Engineering a nanobody against a Chloroflexota oxidase-like protein

The starting design was a nanobody (VHH) modelled against a putative pyridoxamine 5'-phosphate oxidase domain-containing protein from a Chloroflexota bacterium. All structures and effects described here are computed predictions, plausible but untested by experiment.

Target: MPTLEQLEEQTKVAEELWMTTRRPDGGSASYPLWFVLDGQRLYILAAESSSEVSDVKQDSRVDVAIGAVDSPDRLAMIADVMEEESWVPMMIDLLQKKYAGAHAERMDRTSQAAQSGHVIIKLKPAE

Starting nanobody: QVQLVESGGGSVQAGGSLRLSCAASGSTDYIRPMGWFRQAPGKEREGVAALLIGEGYIYYADSVKGRFTVSLDNAKNTVYLQMNSLKPEDTALYYCAALADDDEDDDQGDDKTYWGQGTQVTVSA

A model of the two together, with the target as the first chain:
Amino acid sequence: MPTLEQLEEQTKVAEELWMTTRRPDGGSASYPLWFVLDGQRLYILAAESSSEVSDVKQDSRVDVAIGAVDSPDRLAMIADVMEEESWVPMMIDLLQKKYAGAHAERMDRTSQAAQSGHVIIKLKPAE
Amino acid sequence: QVQLVESGGGSVQAGGSLRLSCAASGSTDYIRPMGWFRQAPGKEREGVAALLIGEGYIYYADSVKGRFTVSLDNAKNTVYLQMNSLKPEDTALYYCAALADDDEDDDQGDDKTYWGQGTQVTVSA
Repeated sequence: MPTLEQLEEQTKVAEELWMTTRRPDGGSASYPLWFVLDGQRLYILAAESSSEVSDVKQDSRVDVAIGAVDSPDRLAMIADVMEEESWVPMMIDLLQKKYAGAHAERMDRTSQAAQSGHVIIKLKPAE
Repeated sequence: QVQLVESGGGSVQAGGSLRLSCAASGSTDYIRPMGWFRQAPGKEREGVAALLIGEGYIYYADSVKGRFTVSLDNAKNTVYLQMNSLKPEDTALYYCAALADDDEDDDQGDDKTYWGQGTQVTVSA
């Protein structure tokens, strides 16, 4: 599997990251998400009531792929929903502004769940 | 663990300038967000300026845009707040803050916000 450093150039041109979660029933689900890369961390803006948030709260193990959901270039990561109160509102606001209007379908999903607010999912490489 | 040491506060007249510094030490491999909050008497603490995510994601409160600039010296792990055109309403205790890992083995630890002791900025009319 590639490292995040090896995928870094792809993350600069790709508009979407595919995150594959583990479901309680033993299956998986894949979500096309907006993301920001910084160092060894990825930051995802998500609706609090979304399925991706529910999935990662139950099982933090995810796989990520850049560009296409079926890409063989996957990276195993650990997902945590950020609960820190001092920074997260600022991060949410900034990410919403950066993604507004660019992908209306993504914003539609976020807007439908926006009644419950937004969260940031932080991804770190799995050990 | 991260320790933050602020400096540069003081008293100035309206229209003046001050530069705050915050040196981070300890486990500083990745510190983000990092930046400045302030609290005036009787008011809630508010974010002022921060480097949120890498180089491209910088936050400024609306009340300070165009007057304040946050910057980082990576080699020294030091964040600065350049405050120009100061107003009496900028009077507050200014805190440096940074989000960093609480534990090298992340399986158990969440990131933790570290706070400096605060440095007073007083702007007289």

With each chain numbered sequentially, the nanobody's Pro33, Phe37, Ala50, Ala97, Leu99 and Thr113 surrounded Trp87 on a target helix. CDR2 covered the target's Met90, Met91 and Leu94, while Asp101 and Asp111 of CDR3 formed salt bridges with the target's Arg41 and Lys122, respectively. Each new design was made from, and compared with, the best so far, called the template.

The first design, Y30L+L52E, ranked about level with the template and was set aside. In CDR1, Tyr30 had hydrogen-bonded to the target's Asp38 and Tyr43, whereas leucine made no lasting contact. In CDR2, Glu52 gave up leucine's hydrophobic contacts and only grazed the target's Asp38. The nanobody repositioned, bringing its Ala50 and Ile53 against the target's Met90, which may have compensated.

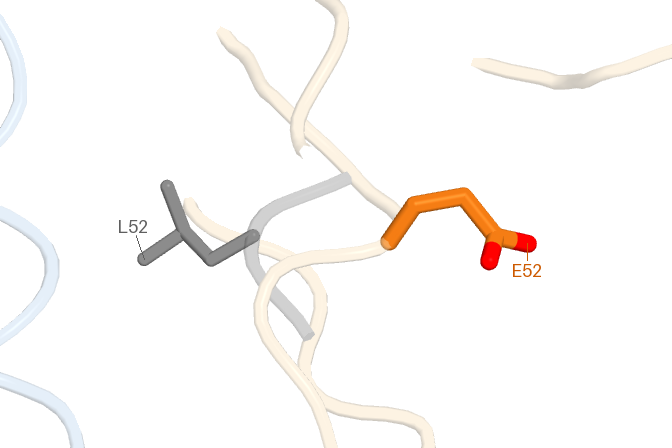
L52E, with the old binder overlaid on the new pose, the old side chain gray and the new one orange; target residues, blue in other close-ups, are too distant to be drawn. In every panel, a dashed line is a polar contact in that particular model; only those that persist from model to model count as bonds in the text.

P33M+L99H+D107N was predicted to improve binding greatly and became the template. Met33 in CDR1 kept proline's contacts with the target's Trp87 and Met91 and also reached Tyr43 and Met90, as suits a long, flexible, nonpolar side chain. His99 in CDR3 stayed against the target's Trp87, exchanged Glu84 for Met82 and hydrogen-bonded to Lys122. Position 107 made no persistent contact before or after. Fuller coverage of the hydrophobic patch probably helped, although the mutations were not separated and the nanobody moved, losing its Tyr30 hydrogen bonds.

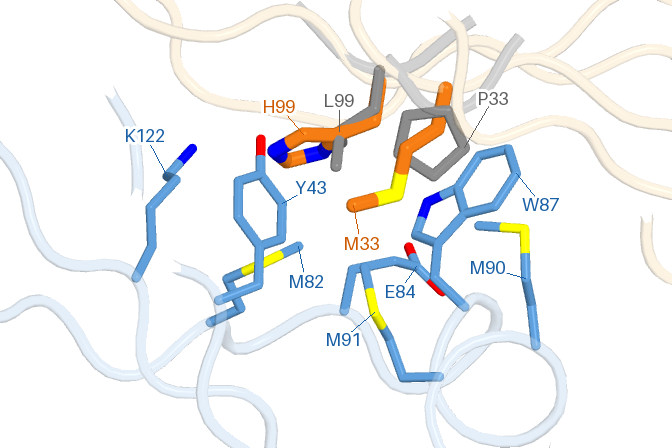
P33M+L99H with the target's Tyr43, Met82, Trp87, Met90, Met91 and Lys122.

G35H+Y57F ranked far worse. In CDR2, Tyr57 had been hydrogen-bonding to the target's Asp93 and Lys97; phenylalanine, lacking the hydroxyl, kept only the contact with Leu94. His35 in CDR1 pressed against the target's Trp87, which glycine had merely brushed, and the nanobody shifted. Either crowding or the lost bonds could have been responsible.

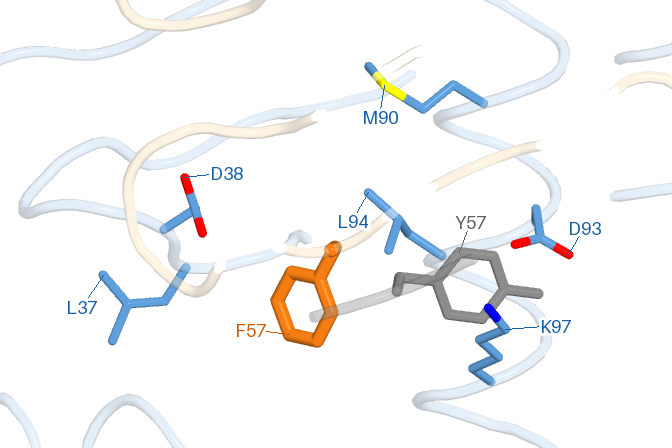
Y57F near the target's Asp93, Leu94 and Lys97.

Y57F+T113I was predicted to impair binding severely. Phe57 lay against the target's Val36 and Leu94, again without hydrogen bonds. Ile113 in CDR3 still touched the target's Glu84 and Trp87 but could not reproduce threonine's hydrogen bond to the tryptophan. The nanobody settled differently, its Met33 and Leu52 leaving the target's Met90.

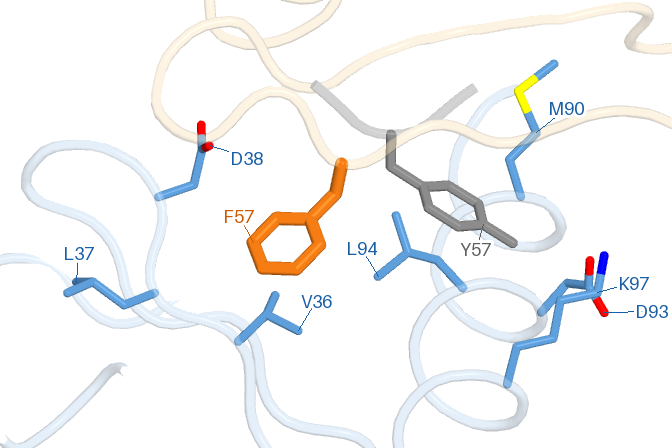
Y57F beside the target's Val36, Asp93, Leu94 and Lys97.

Y57S+D102L left the ranking essentially unchanged. Ser57 retained only the contact with the target's Leu94. Leu102 in CDR3 lost aspartate's salt bridges to the target's Arg41 and Lys124, along with a backbone hydrogen bond. These polar contacts were apparently dispensable, perhaps because water can satisfy exposed charges.

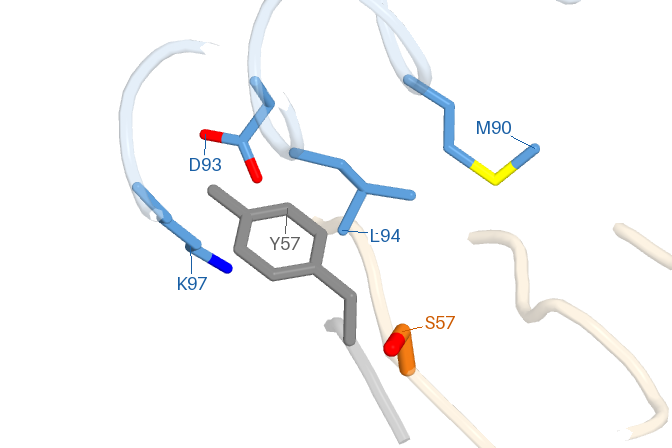
Y57S with the target's Met90, Asp93, Leu94 and Lys97.

A50G+Y57F made no clear difference to predicted binding. Gly50 in CDR2 lost alanine's contact with the target's Trp87, and Phe57 rested against the target's Val36, Asp38 and Leu94. Since phenylalanine was tolerated here, G35H and T113I became the likelier causes of the earlier setbacks, though neither was tested alone.

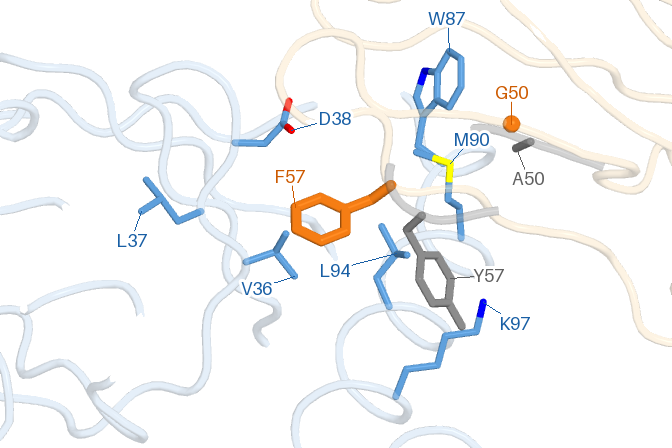
A50G+Y57F near the target's Val36, Asp38, Trp87 and Leu94.

With Y57H+D106A, the ranking again held steady. The nanobody moved, and His57 met the target's Asp38 and Leu94 without tyrosine's hydrogen bonds. Asp106 in CDR3 had only skimmed the target's Lys124, so alanine had little to lose. The template remained P33M+L99H+D107N.

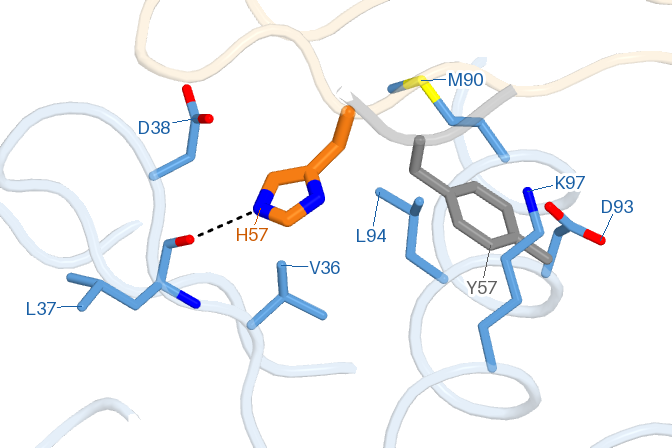
Y57H with the target's Asp38, Asp93, Leu94 and Lys97.

A50R+L52M ranked better and was carried forward. Where alanine had touched only the target's Trp87, Arg50 extended along Trp87, Pro89 and Met90 and hydrogen-bonded to the backbone of Ser86. Arginine suits such a site because its nonpolar stem ends in hydrogen-bond donors. Met52 kept the target's Asp38 and Met90 and traded Val36 and Met91 for Tyr43 and Leu94. Together, these contacts seemed to outweigh the loss of a salt bridge between the nanobody's Arg32 and the target's Asp38.

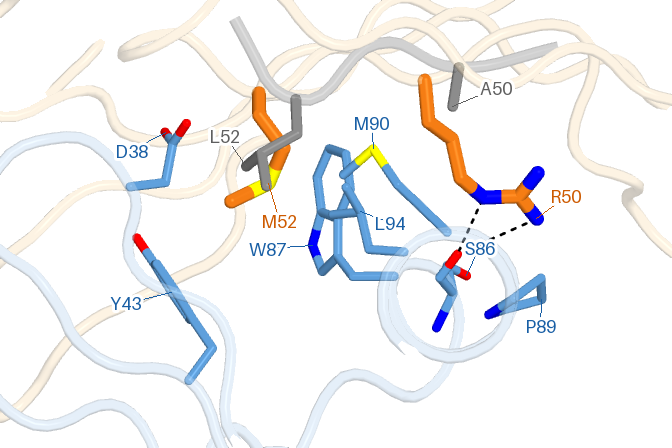
A50R+L52M with the target's Tyr43, Ser86, Trp87, Pro89, Met90 and Leu94.

G54A+Y59N, both in CDR2, was predicted to be roughly neutral and was not kept. Ala54 preserved glycine's backbone hydrogen bond to the target's Asp38 and added a nonpolar contact there. Tyr59 had covered the target's Pro89, Met90 and Asp93; asparagine relinquished Pro89 but hydrogen-bonded to Asp93, apparently an even exchange.

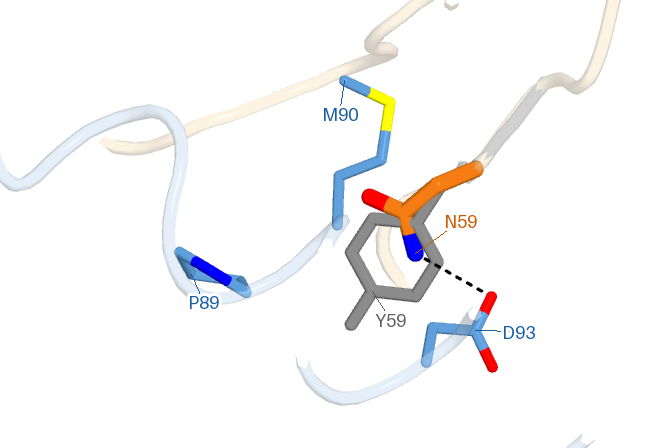
Y59N beside the target's Pro89, Met90 and Asp93.

For A97Y+H99M, the ranking fell sharply. The nanobody could no longer be placed reliably, so its new contacts were unknown. Both CDR3 positions had adjoined the target's Trp87. Tyrosine may have been too large for alanine's space, and methionine could not have supplied histidine's hydrogen bond to the target's Lys122.

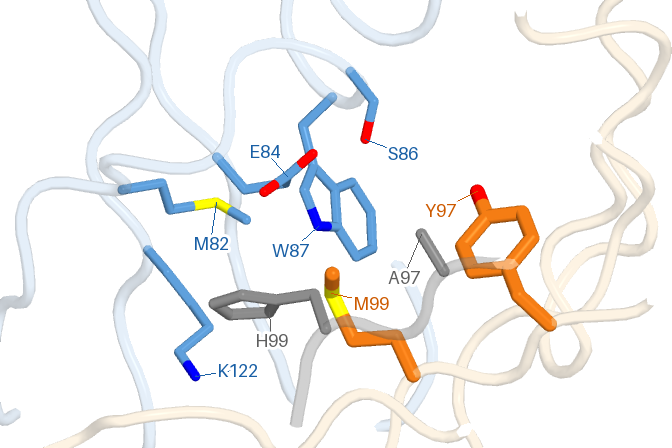
A97Y+H99M with the target's Met82, Trp87 and Lys122.

G35V+D101L ranked far below the template. Here too, the binding geometry was uncertain. Leucine removed the charge with which Asp101 had bridged the target's Arg41 and Lys122, while valine, like histidine earlier, added bulk to a position beside the target's Trp87. Either could explain the decline.

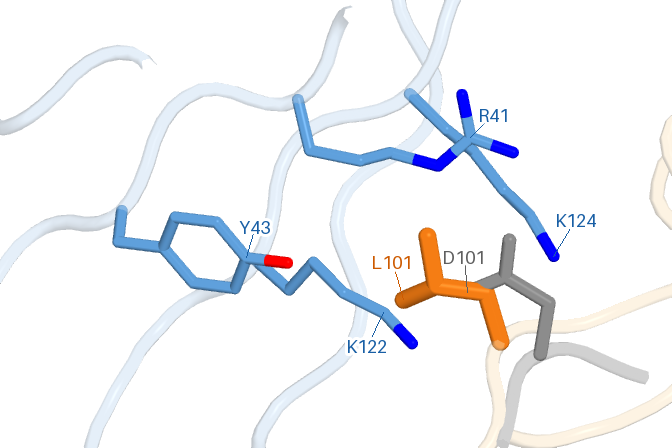
D101L, overlaid on the template's pose, near the target's Arg41 and Lys122.

D101E+D111S was predicted to improve binding and became the template. The longer Glu101 kept both salt bridges and also lay along the target's Lys122, although the nanobody's His99 lost its bond to that lysine. Asp111 had by now been only grazing the target's Asp80, an acid beside an acid. Neutral Ser111 hydrogen-bonded to it through both backbone and side chain. A better match to the local charges probably underlay the joint gain.

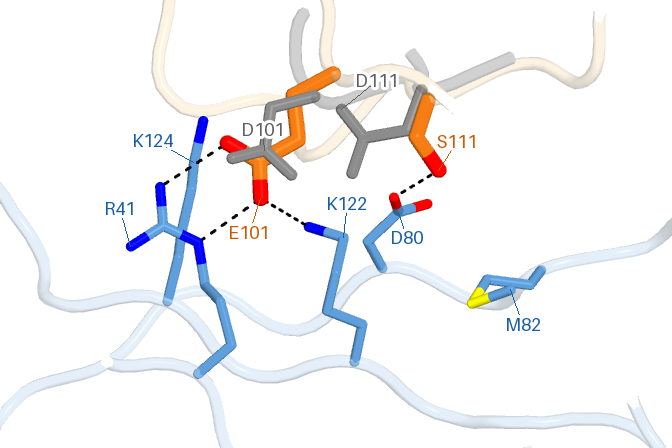
D101E+D111S with the target's Arg41, Asp80 and Lys122.

L51F+Y57L+G109Y ranked worse. Position 51 in CDR2 scarcely reached the target with either side chain. Leu57 lost tyrosine's hydrogen bonds and its contacts with the target's Met90 and Leu94. In CDR3, Tyr109 spread over the target's Ile78, Ala79, Asp80 and Lys124, which glycine had hardly engaged, and hydrogen-bonded to Lys122. Given the earlier tolerance at position 57, the contacts did not clearly explain the result.

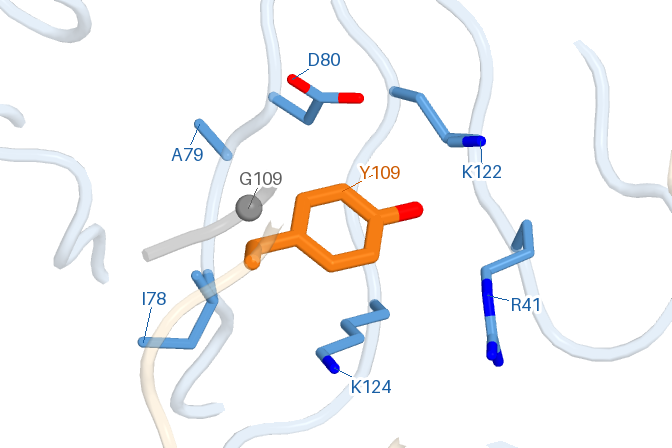
G109Y with the target's Ile78, Ala79, Asp80, Lys122 and Lys124.

G54S+S111P was predicted to impair binding. Ser54 exchanged the backbone hydrogen bond to the target's Asp38 for a bond to the backbone of Gly39. Pro111, having neither a hydroxyl nor a backbone NH, lost serine's hold on the target's Asp80. Either change may have been costly.

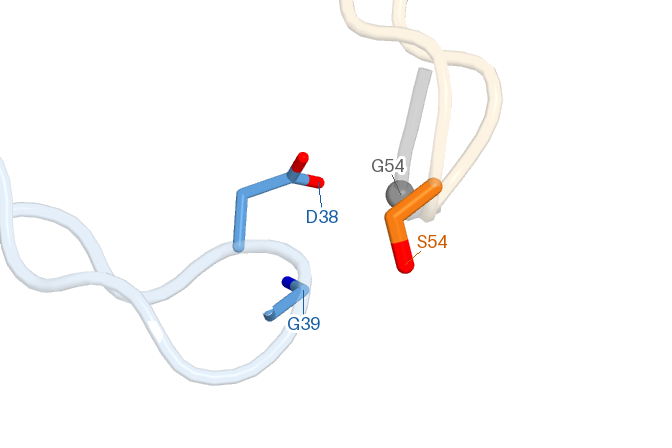
G54S beside the target's Asp38 and Gly39.

Y59H+G109N ranked alongside the template and was not adopted. His59 reproduced tyrosine's contacts with the target's Pro89, Met90 and Asp93. Unlike glycine, Asn109 hydrogen-bonded to the target's Ile78 backbone and to Lys122. However, the nanobody's Ser111 lost its backbone bond to the target's Asp80, possibly offsetting the gain.

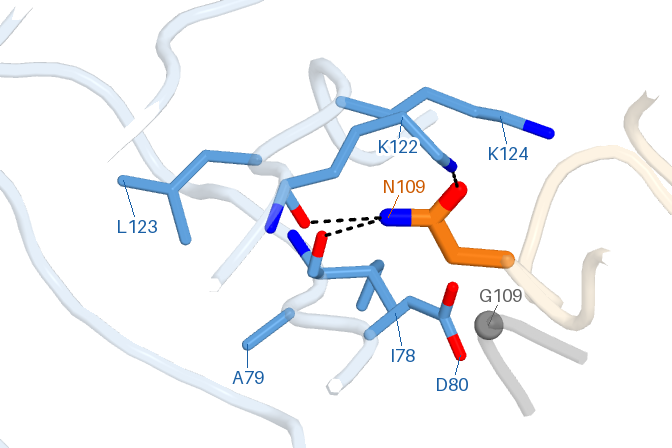
G109N with the target's Ile78, Ala79, Asp80, Lys122 and Lys124.

The best design therefore carried P33M+A50R+L52M+L99H+D101E+D107N+D111S. It ranked far better than the start, and its interface was predicted with confidence.

Final nanobody: QVQLVESGGGSVQAGGSLRLSCAASGSTDYIRMMGWFRQAPGKEREGVARLMIGEGYIYYADSVKGRFTVSLDNAKNTVYLQMNSLKPEDTALYYCAAHAEDDEDDNQGDSKTYWGQGTQVTVSA

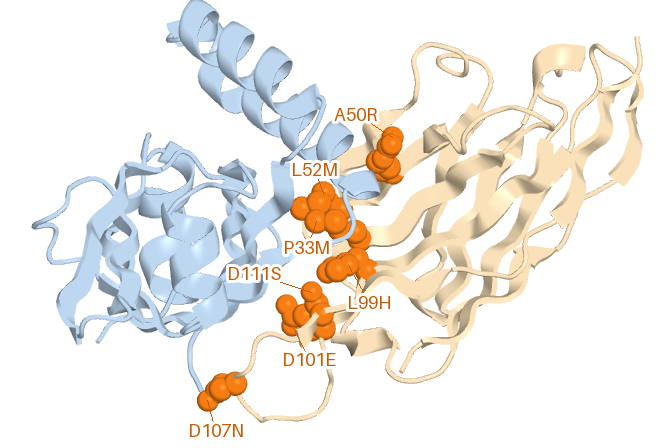
The final complex, with the target pale blue, the nanobody pale orange and the side chains that differ from the start as orange spheres.

Overall, the predictions favored close coverage of the target's Trp87, Met90 and neighboring hydrophobic residues, using flexible methionines at nanobody positions 33 and 52, arginine at 50 and histidine at 99. Beside this patch, they favored an acid at nanobody position 101 for the target's Arg41 and Lys122, and a small, neutral hydrogen-bond donor at 111 for the target's Asp80. Nanobody positions 57 and 59 accepted several side chains, and extra contacts from 109 brought no net gain in the combinations tried. Although each was tested only alongside other mutations, the changes to avoid appeared to be bulk at positions 35 and 97, loss of the Thr113 hydroxyl, leucine at 101 and proline at 111.